The target is a bacterial mRNA interferase.

Target sequence: MKKDYRLWHDTKTKLNDADGRALFHEREIWWCALGSNVGFEQDGSGELFTRPVVILTKFNLDVCLVVPLTAKIKEGKYYHPVGDASGRDSVAILSQIRLVDRKRLAAKIATLEQKRYQQLLRAVVKACFPALQK

Starting binder sequence: MTPEQIRRLRDLGRIGRAFSELFAASFAVIREEYPPGSEEREDRTAMVGFAVHNISEDLREMAEEVLQ

Folding the sequences together gives this model.
């Protein structure tokens, strides 16, 4: 897979220089500038290198933990269906959780229902934080 | 550094320490529950390993941006 790191570098510089003040909350789905990353790490698409994410945890005004979504329906311990709130039937890619600054959050798409959000959180904990499971 | 830069670095440090503790505990649980060399142990270790890598790189990048 060929990745356009030079274009992403320019885009990232513009994001960092912008006065981004997104007000984000847990359970929200946002277009997020994930960029162009290494190997099998999840990238964004298009000129803005974006992909829908679910906000799992809001740590403060600036920083959150997110999980990227894909419309390529996949099964397995790393994939959790989230329904179609993003505008398409999607699955969360549990192994690809990451921290982002709110400057990466481009546009709010929707908010997951509370029960779906809680199910997603449990799936993330099971996959990524097994010490918190019995 | 400015007071805002100091605050942002402190927040990142607290976030990093919390994840580091959870990752260490997660690897310990995997070692206790799955035998060495088993397919499940390898899969679980890889899953947690992706999260460790992503979050560690995110923290490094955020810290570098604070200091610019």
């Amino acid at each position: 897979m060929k990745k356009d790191y030079r274009l992403w570098h320019d885009t990232k510089t513009k994001l960092n220089d912008a006065d981004g003040r997104a007000l984000f909350h847990e359970r929200e789905i946002w277009w997020c500038a994930l960029g162009s990353n290494v190997g099998f790490e999840q990238d964004g698409s298009g000129e803005l290198f974006t992909r829908p994410v679910v906000i799992l945890t809001k740590f403060n005004l600036d920083v959150c933990l997110v999980v990227p979504l894909t419309a390529k329906i996949k099964e397995g311990k790393y994939y959790h269906p989230v329904g179609d709130a993003s505008g398409r039937d999607s699955v969360a890619i549990l192994s690809q959780i990451r921290l982002v600054d709110r400057k990466r959050l481009a546009a709010k798409i929707a908010t997951l229902e509370q029960k779906r959000y809680q199910q997603l959180l449990r799936a993330v904990v099971k996959a990524c934080f097994p010490a918190l499971q019995k | 550094m400015t007071p805002e830069q100091i605050r942002r670095l402190r927040d990142l440090g607290r976030i990093g320490r919390a994840f580091s503790e959870l990752f260490a505990a997660s690897f310990a649980v995997i070692r206790e529950e799955y035998p060495p060399g088993s397919e499940e142990r390898e899969d679980r270790t890889a899953m947690v390993g992706f999260a460790v890598h992503n979050i560690s790189e995110d923290l490094r990048e955020m810290a570098e941006e604070v200091l610019q």

All structures and binding outcomes described here were computed, not measured.

## Round 1: E61M

E61M replaced the binder's Glu61, which formed salt bridges from helix 2 to target Lys12 and Arg104. The variant was predicted to associate far less readily than the starting design and was dropped. No reliable bound structure emerged, plausibly because neutral methionine could not pair with those positive charges.

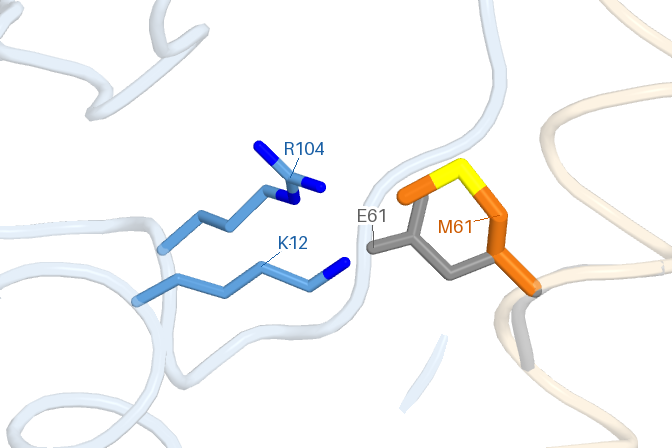
E61M beside target Lys12 and Arg104, with the old side chain gray, the new one orange and target residues blue. Dashes in these pictures mark polar contacts in a single prediction; the text follows the consensus of the predictions, so the two can differ.

## Round 2: R8P

R8P removed a helix 1 arginine that paired with target Asp62. The replacement sharply lowered predicted affinity and was discarded. The binder's placement became uncertain; proline probably both cost the salt bridge and disturbed the helix.

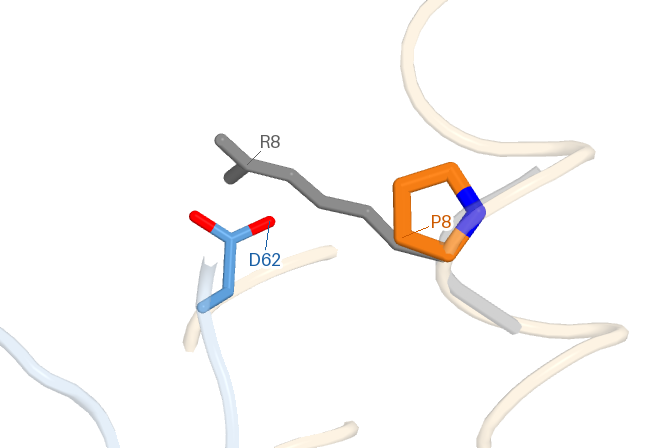
R8P overlaid on the earlier pose, near target Asp62.

## Round 3: D11N and D43S

D11N and D43S neutralized two binder aspartates. Asp11 had hydrogen-bonded to target Asn60, while Asp43 paired with target Lys77 and bonded to the Tyr78 backbone. In silico, the combination greatly reduced affinity, so the starting design stayed. The complex was poorly defined. Lost negative charge may have mattered, but neither replacement was tested alone.

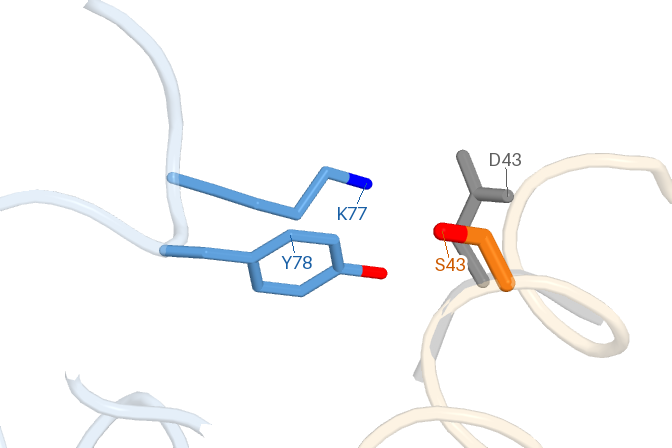
D43S overlaid on the earlier pose, near target Lys77 and Tyr78.

## Round 4: A25L

A25L enlarged a helix 1 alanine that only grazed target Ala131. In predicted binding, the variant fell far short of the best design so far and was rejected. It had no dependable placement. Leucine may have crowded the edge of the interface, though so slight a contact explained little.

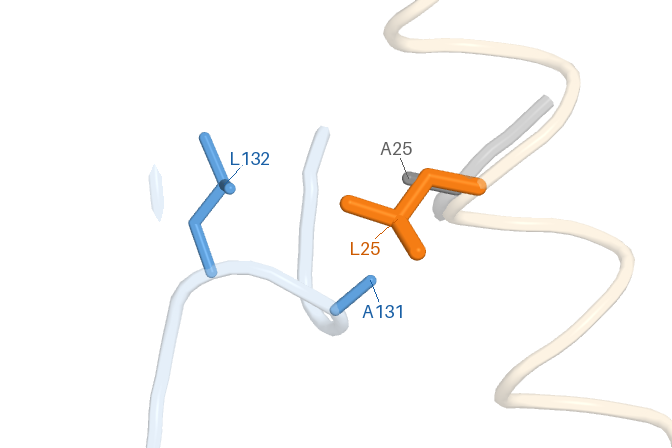
A25L beside target Ala131 and Leu132.

## Round 5: F19D and M47L

F19D altered a binder ring nestled against target Phe59, Leu65, Leu99 and Phe129, and M47L altered a methionine lying against target Lys77, Tyr78 and Ala127. According to the prediction, the variant bound far worse, and neither replacement was kept. Its contacts could not be assigned. Burying a charge among hydrophobic residues was a likely cost, although leucine's share remained unknown.

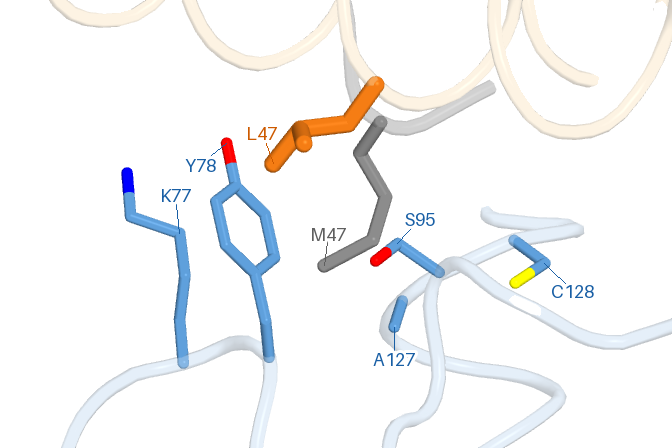
M47L overlaid on the earlier pose, with target Lys77, Tyr78, Ser95, Ala127 and Cys128.

## Round 6: H53R and M62W

H53R and M62W enlarged two helix 2 residues. His53 had hydrogen-bonded to target Glu41, and Met62 had rested on target Val63, Leu99 and Val100. The modelled variant associated much less readily and was set aside. No convincing complex was found; either larger side chain might have been hard to accommodate.

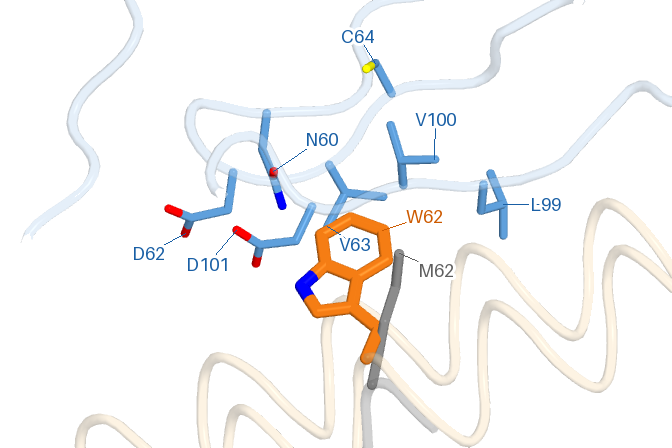
M62W overlaid on the earlier pose, among target residues including Val63, Leu99 and Val100.

## Round 7: F19M

F19M put methionine in place of the binder ring that touched target Phe59, Leu65, Leu99 and Phe129. Its effect was a steep fall in computed affinity, so Phe19 stayed. The binding mode was unresolved. Hydrophobicity alone appeared insufficient here, suggesting that the patch favored a broad, rigid aromatic ring.

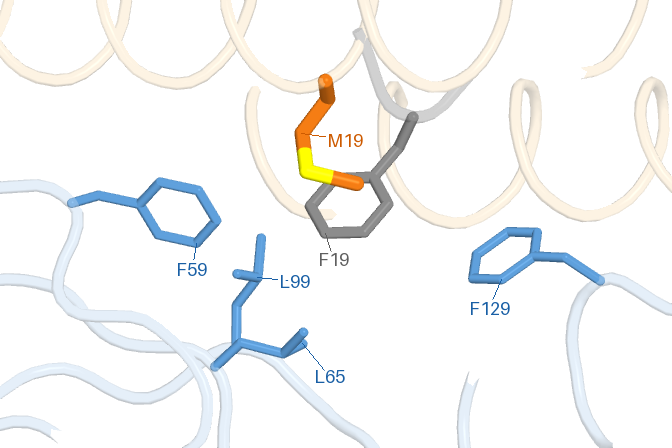
F19M beside target Phe59, Leu65, Leu99 and Phe129.

## Round 8: P3E

P3E replaced a proline near the start of helix 1 that made no lasting contact with the target. In silico, affinity rose greatly, and the variant became the best design so far. Glu3 made no lasting contact either, so direct interactions did not explain the gain. Glutamate may have stabilized the binder, since negative charge suits the amino end of a helix.

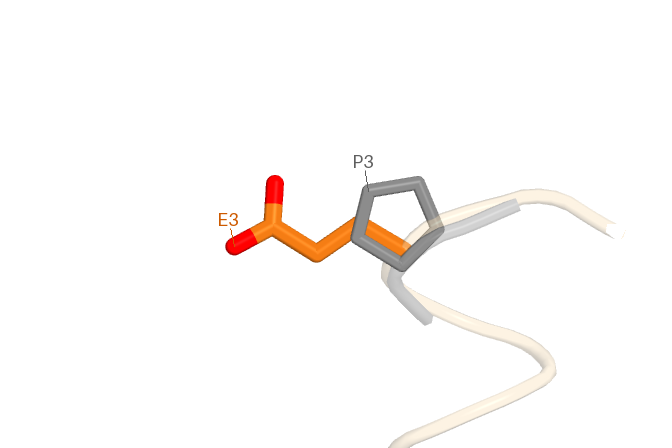
P3E, with no target residue close enough to be drawn.

## Round 9: M47I and M62L

M47I and M62L were made in the P3E binder, where Met47 touched target Tyr78, Leu94, Ser95 and Ala127, and Met62 touched target Val63, Leu99 and Val100. The pair heavily underperformed that design in predicted binding and was dropped. No trustworthy pose remained. Branched side chains may have fitted less well than flexible methionine at one or both sites.

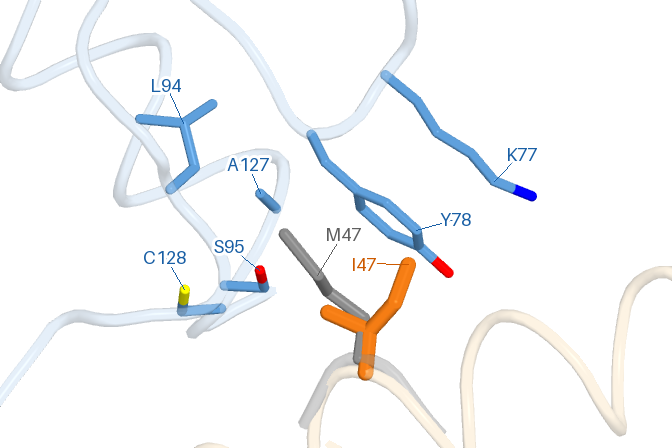
M47I overlaid on the earlier pose, among target residues including Tyr78, Leu94, Ser95 and Ala127.

## Round 10: I15L and H53R

I15L reshaped a helix 1 residue resting on target Phe59 and Val63, while H53R replaced the histidine bonded to target Glu41. The prediction had this variant binding far worse than the best design so far, and it was discarded. Its placement was unclear, leaving altered packing and arginine's longer reach as possible causes.

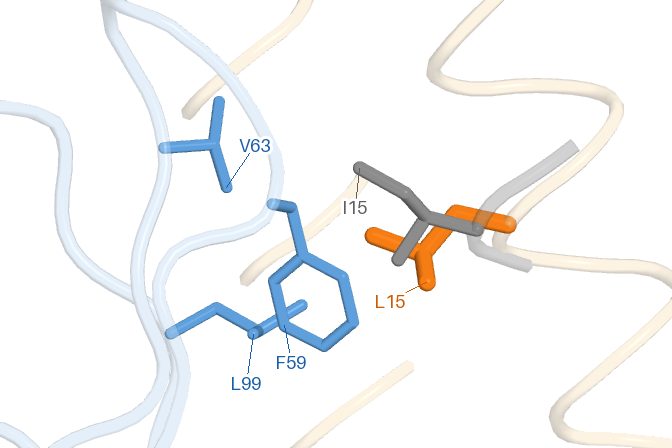
I15L overlaid on the earlier pose, near target Phe59, Val63 and Leu99.

## Round 11: I15F and N54R

I15F and N54R enlarged binder Ile15, which touched target Phe59 and Val63, and binder Asn54, which hydrogen-bonded to the backbone of target Ile97. The variant was expected to associate far less readily and was not retained. Its contacts were uncertain, but excess bulk or loss of the backbone bond could have been responsible.

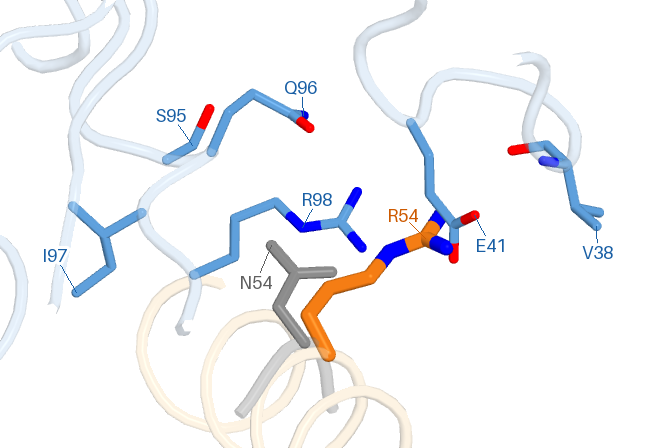
N54R overlaid on the earlier pose, among target residues including Glu41, Ser95, Ile97 and Arg98.

## Round 12: D11Q and M62W

D11Q lengthened and neutralized the binder's partner for target Asn60, and M62W added bulk against target Val63, Leu99 and Val100. Together they lowered predicted affinity drastically and were rejected. No settled complex emerged. Both variants containing Trp62 had now lost, which suggested crowding without isolating it.

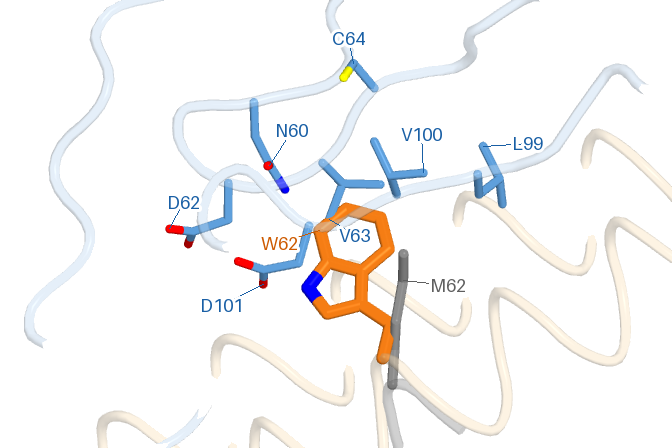
M62W overlaid on the earlier pose, among target residues including Asn60, Val63, Leu99 and Val100.

## Round 13: R8T and F19M

R8T removed the binder's salt bridge to target Asp62, and F19M removed its ring from target Phe59, Leu65, Leu99 and Phe129. In silico, affinity dropped steeply, so the P3E design stood. The variant could not be placed reliably. F19M had already been costly alone and might have accounted for the loss.

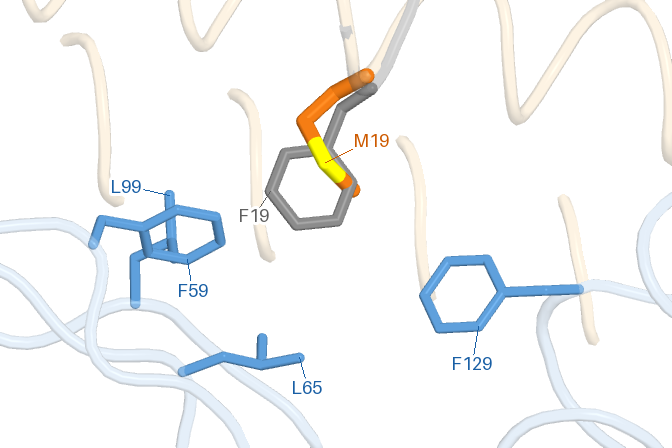
F19M overlaid on the earlier pose, with target Phe59, Leu65, Leu99 and Phe129.

## Round 14: I15L

I15L alone shifted the branch point of the binder side chain touching target Phe59 and Val63. Its predicted binding stood far below that of the best design so far, and Ile15 was kept. No clear pose survived. Because leucine and isoleucine are the same size, shape probably mattered, and this replacement could have sufficed for the loss in round 10.

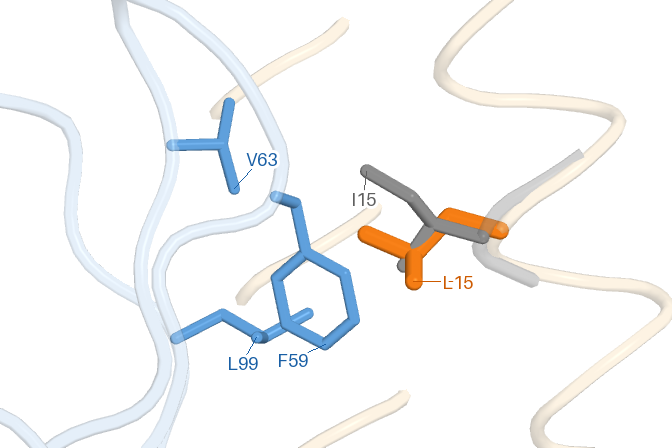
I15L overlaid on the earlier pose, beside target Phe59, Val63 and Leu99.

## Round 15: D43E and D58S

D43E lengthened the helix 2 residue paired with target Lys77. D58S shortened one that lay against target Arg98 and Leu99, forming a salt bridge with the former and a hydrogen bond to the latter's backbone. According to the prediction, the variant bound far better, and both replacements joined P3E.

Glu43 kept its salt bridge, while Ser58 kept the Leu99 contacts but gave up Arg98. Binder Ser26 and His53 gained packing against target Phe129 and Phe40, respectively, and binder Asn54 gained a bond to the target's Ser95 backbone. Binder Phe19 lost contact with target Leu65. The helices may have settled into a better fit, though neither replacement could be credited alone.

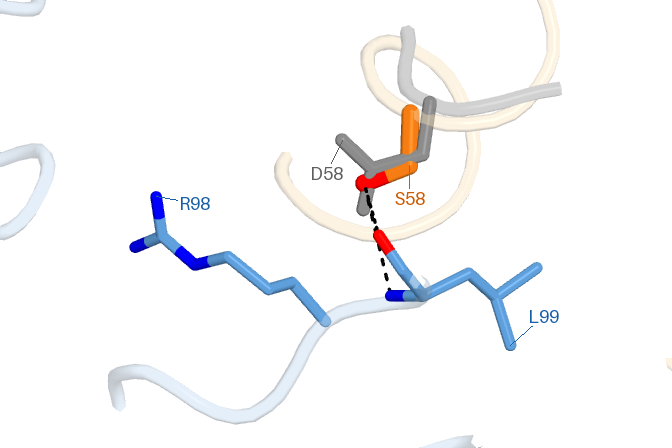
D58S beside target Arg98 and Leu99.

## Round 16: S26I

S26I replaced a helix 1 serine that touched target Phe129 and Pro130 and hydrogen-bonded to the Ala131 backbone. The variant was predicted to associate much less readily than the best design so far and was dropped. Its bound arrangement was uncertain. Isoleucine lacks a hydroxyl for that bond and probably crowded the site.

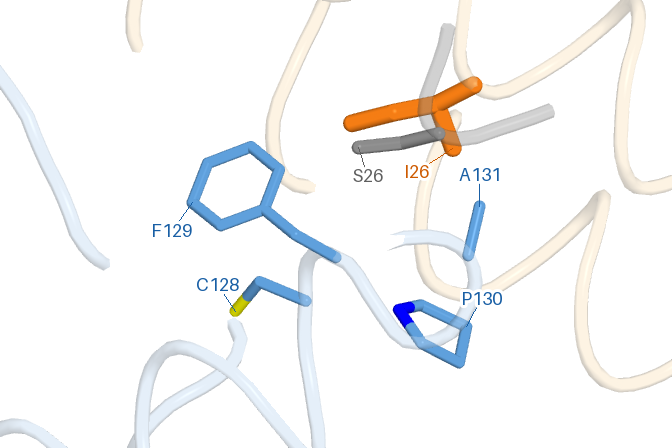
S26I beside target Cys128, Phe129, Pro130 and Ala131.

## The final design and what the predictions favored

The best design overall carried P3E, D43E and D58S. It had a confidently modelled interface and was predicted to bind far better than the start.

Final binder sequence: MTEEQIRRLRDLGRIGRAFSELFAASFAVIREEYPPGSEEREERTAMVGFAVHNISESLREMAEEVLQ

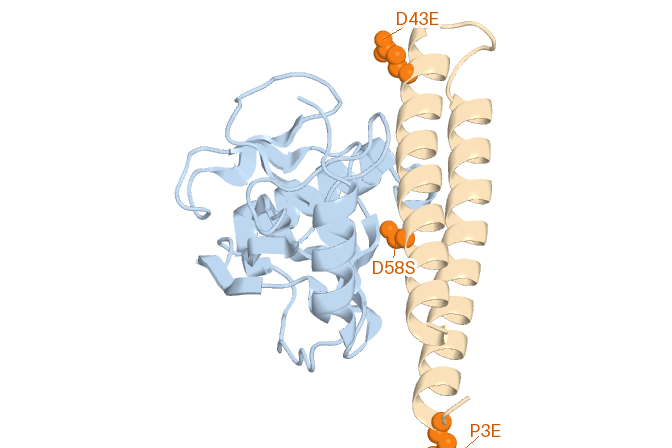
The final complex, with the target pale blue, the binder pale orange and side chains that differ from the start as orange spheres.

The predictions favored a closely fitted hydrophobic core: aromatic Phe19 against target Phe59, Leu99 and Phe129, and beta-branched Ile15 against target Phe59 and Val63. Flexible Met47 and Met62 extended the packing to target Tyr78 and Val100, respectively, though both were varied only in paired replacements.

Around that core, they favored complementary charges, with binder Arg7 and Arg8 facing target Asp62, binder Glu40 and Glu43 facing target Lys77, and binder Glu61 facing target Lys12 and Arg104. The binder's small polar Ser26, Asn54 and Ser58 bonded to the target's backbone, while its Asp11 and His53 bonded to target Asn60 and Glu41. Away from the interface, glutamate was preferred to proline at binder position 3.

The predictions argued against bulky hydrophobic residues at binder positions 25 and 26, proline at 8, methionine at 61, and even conservative replacements at 15 and 19.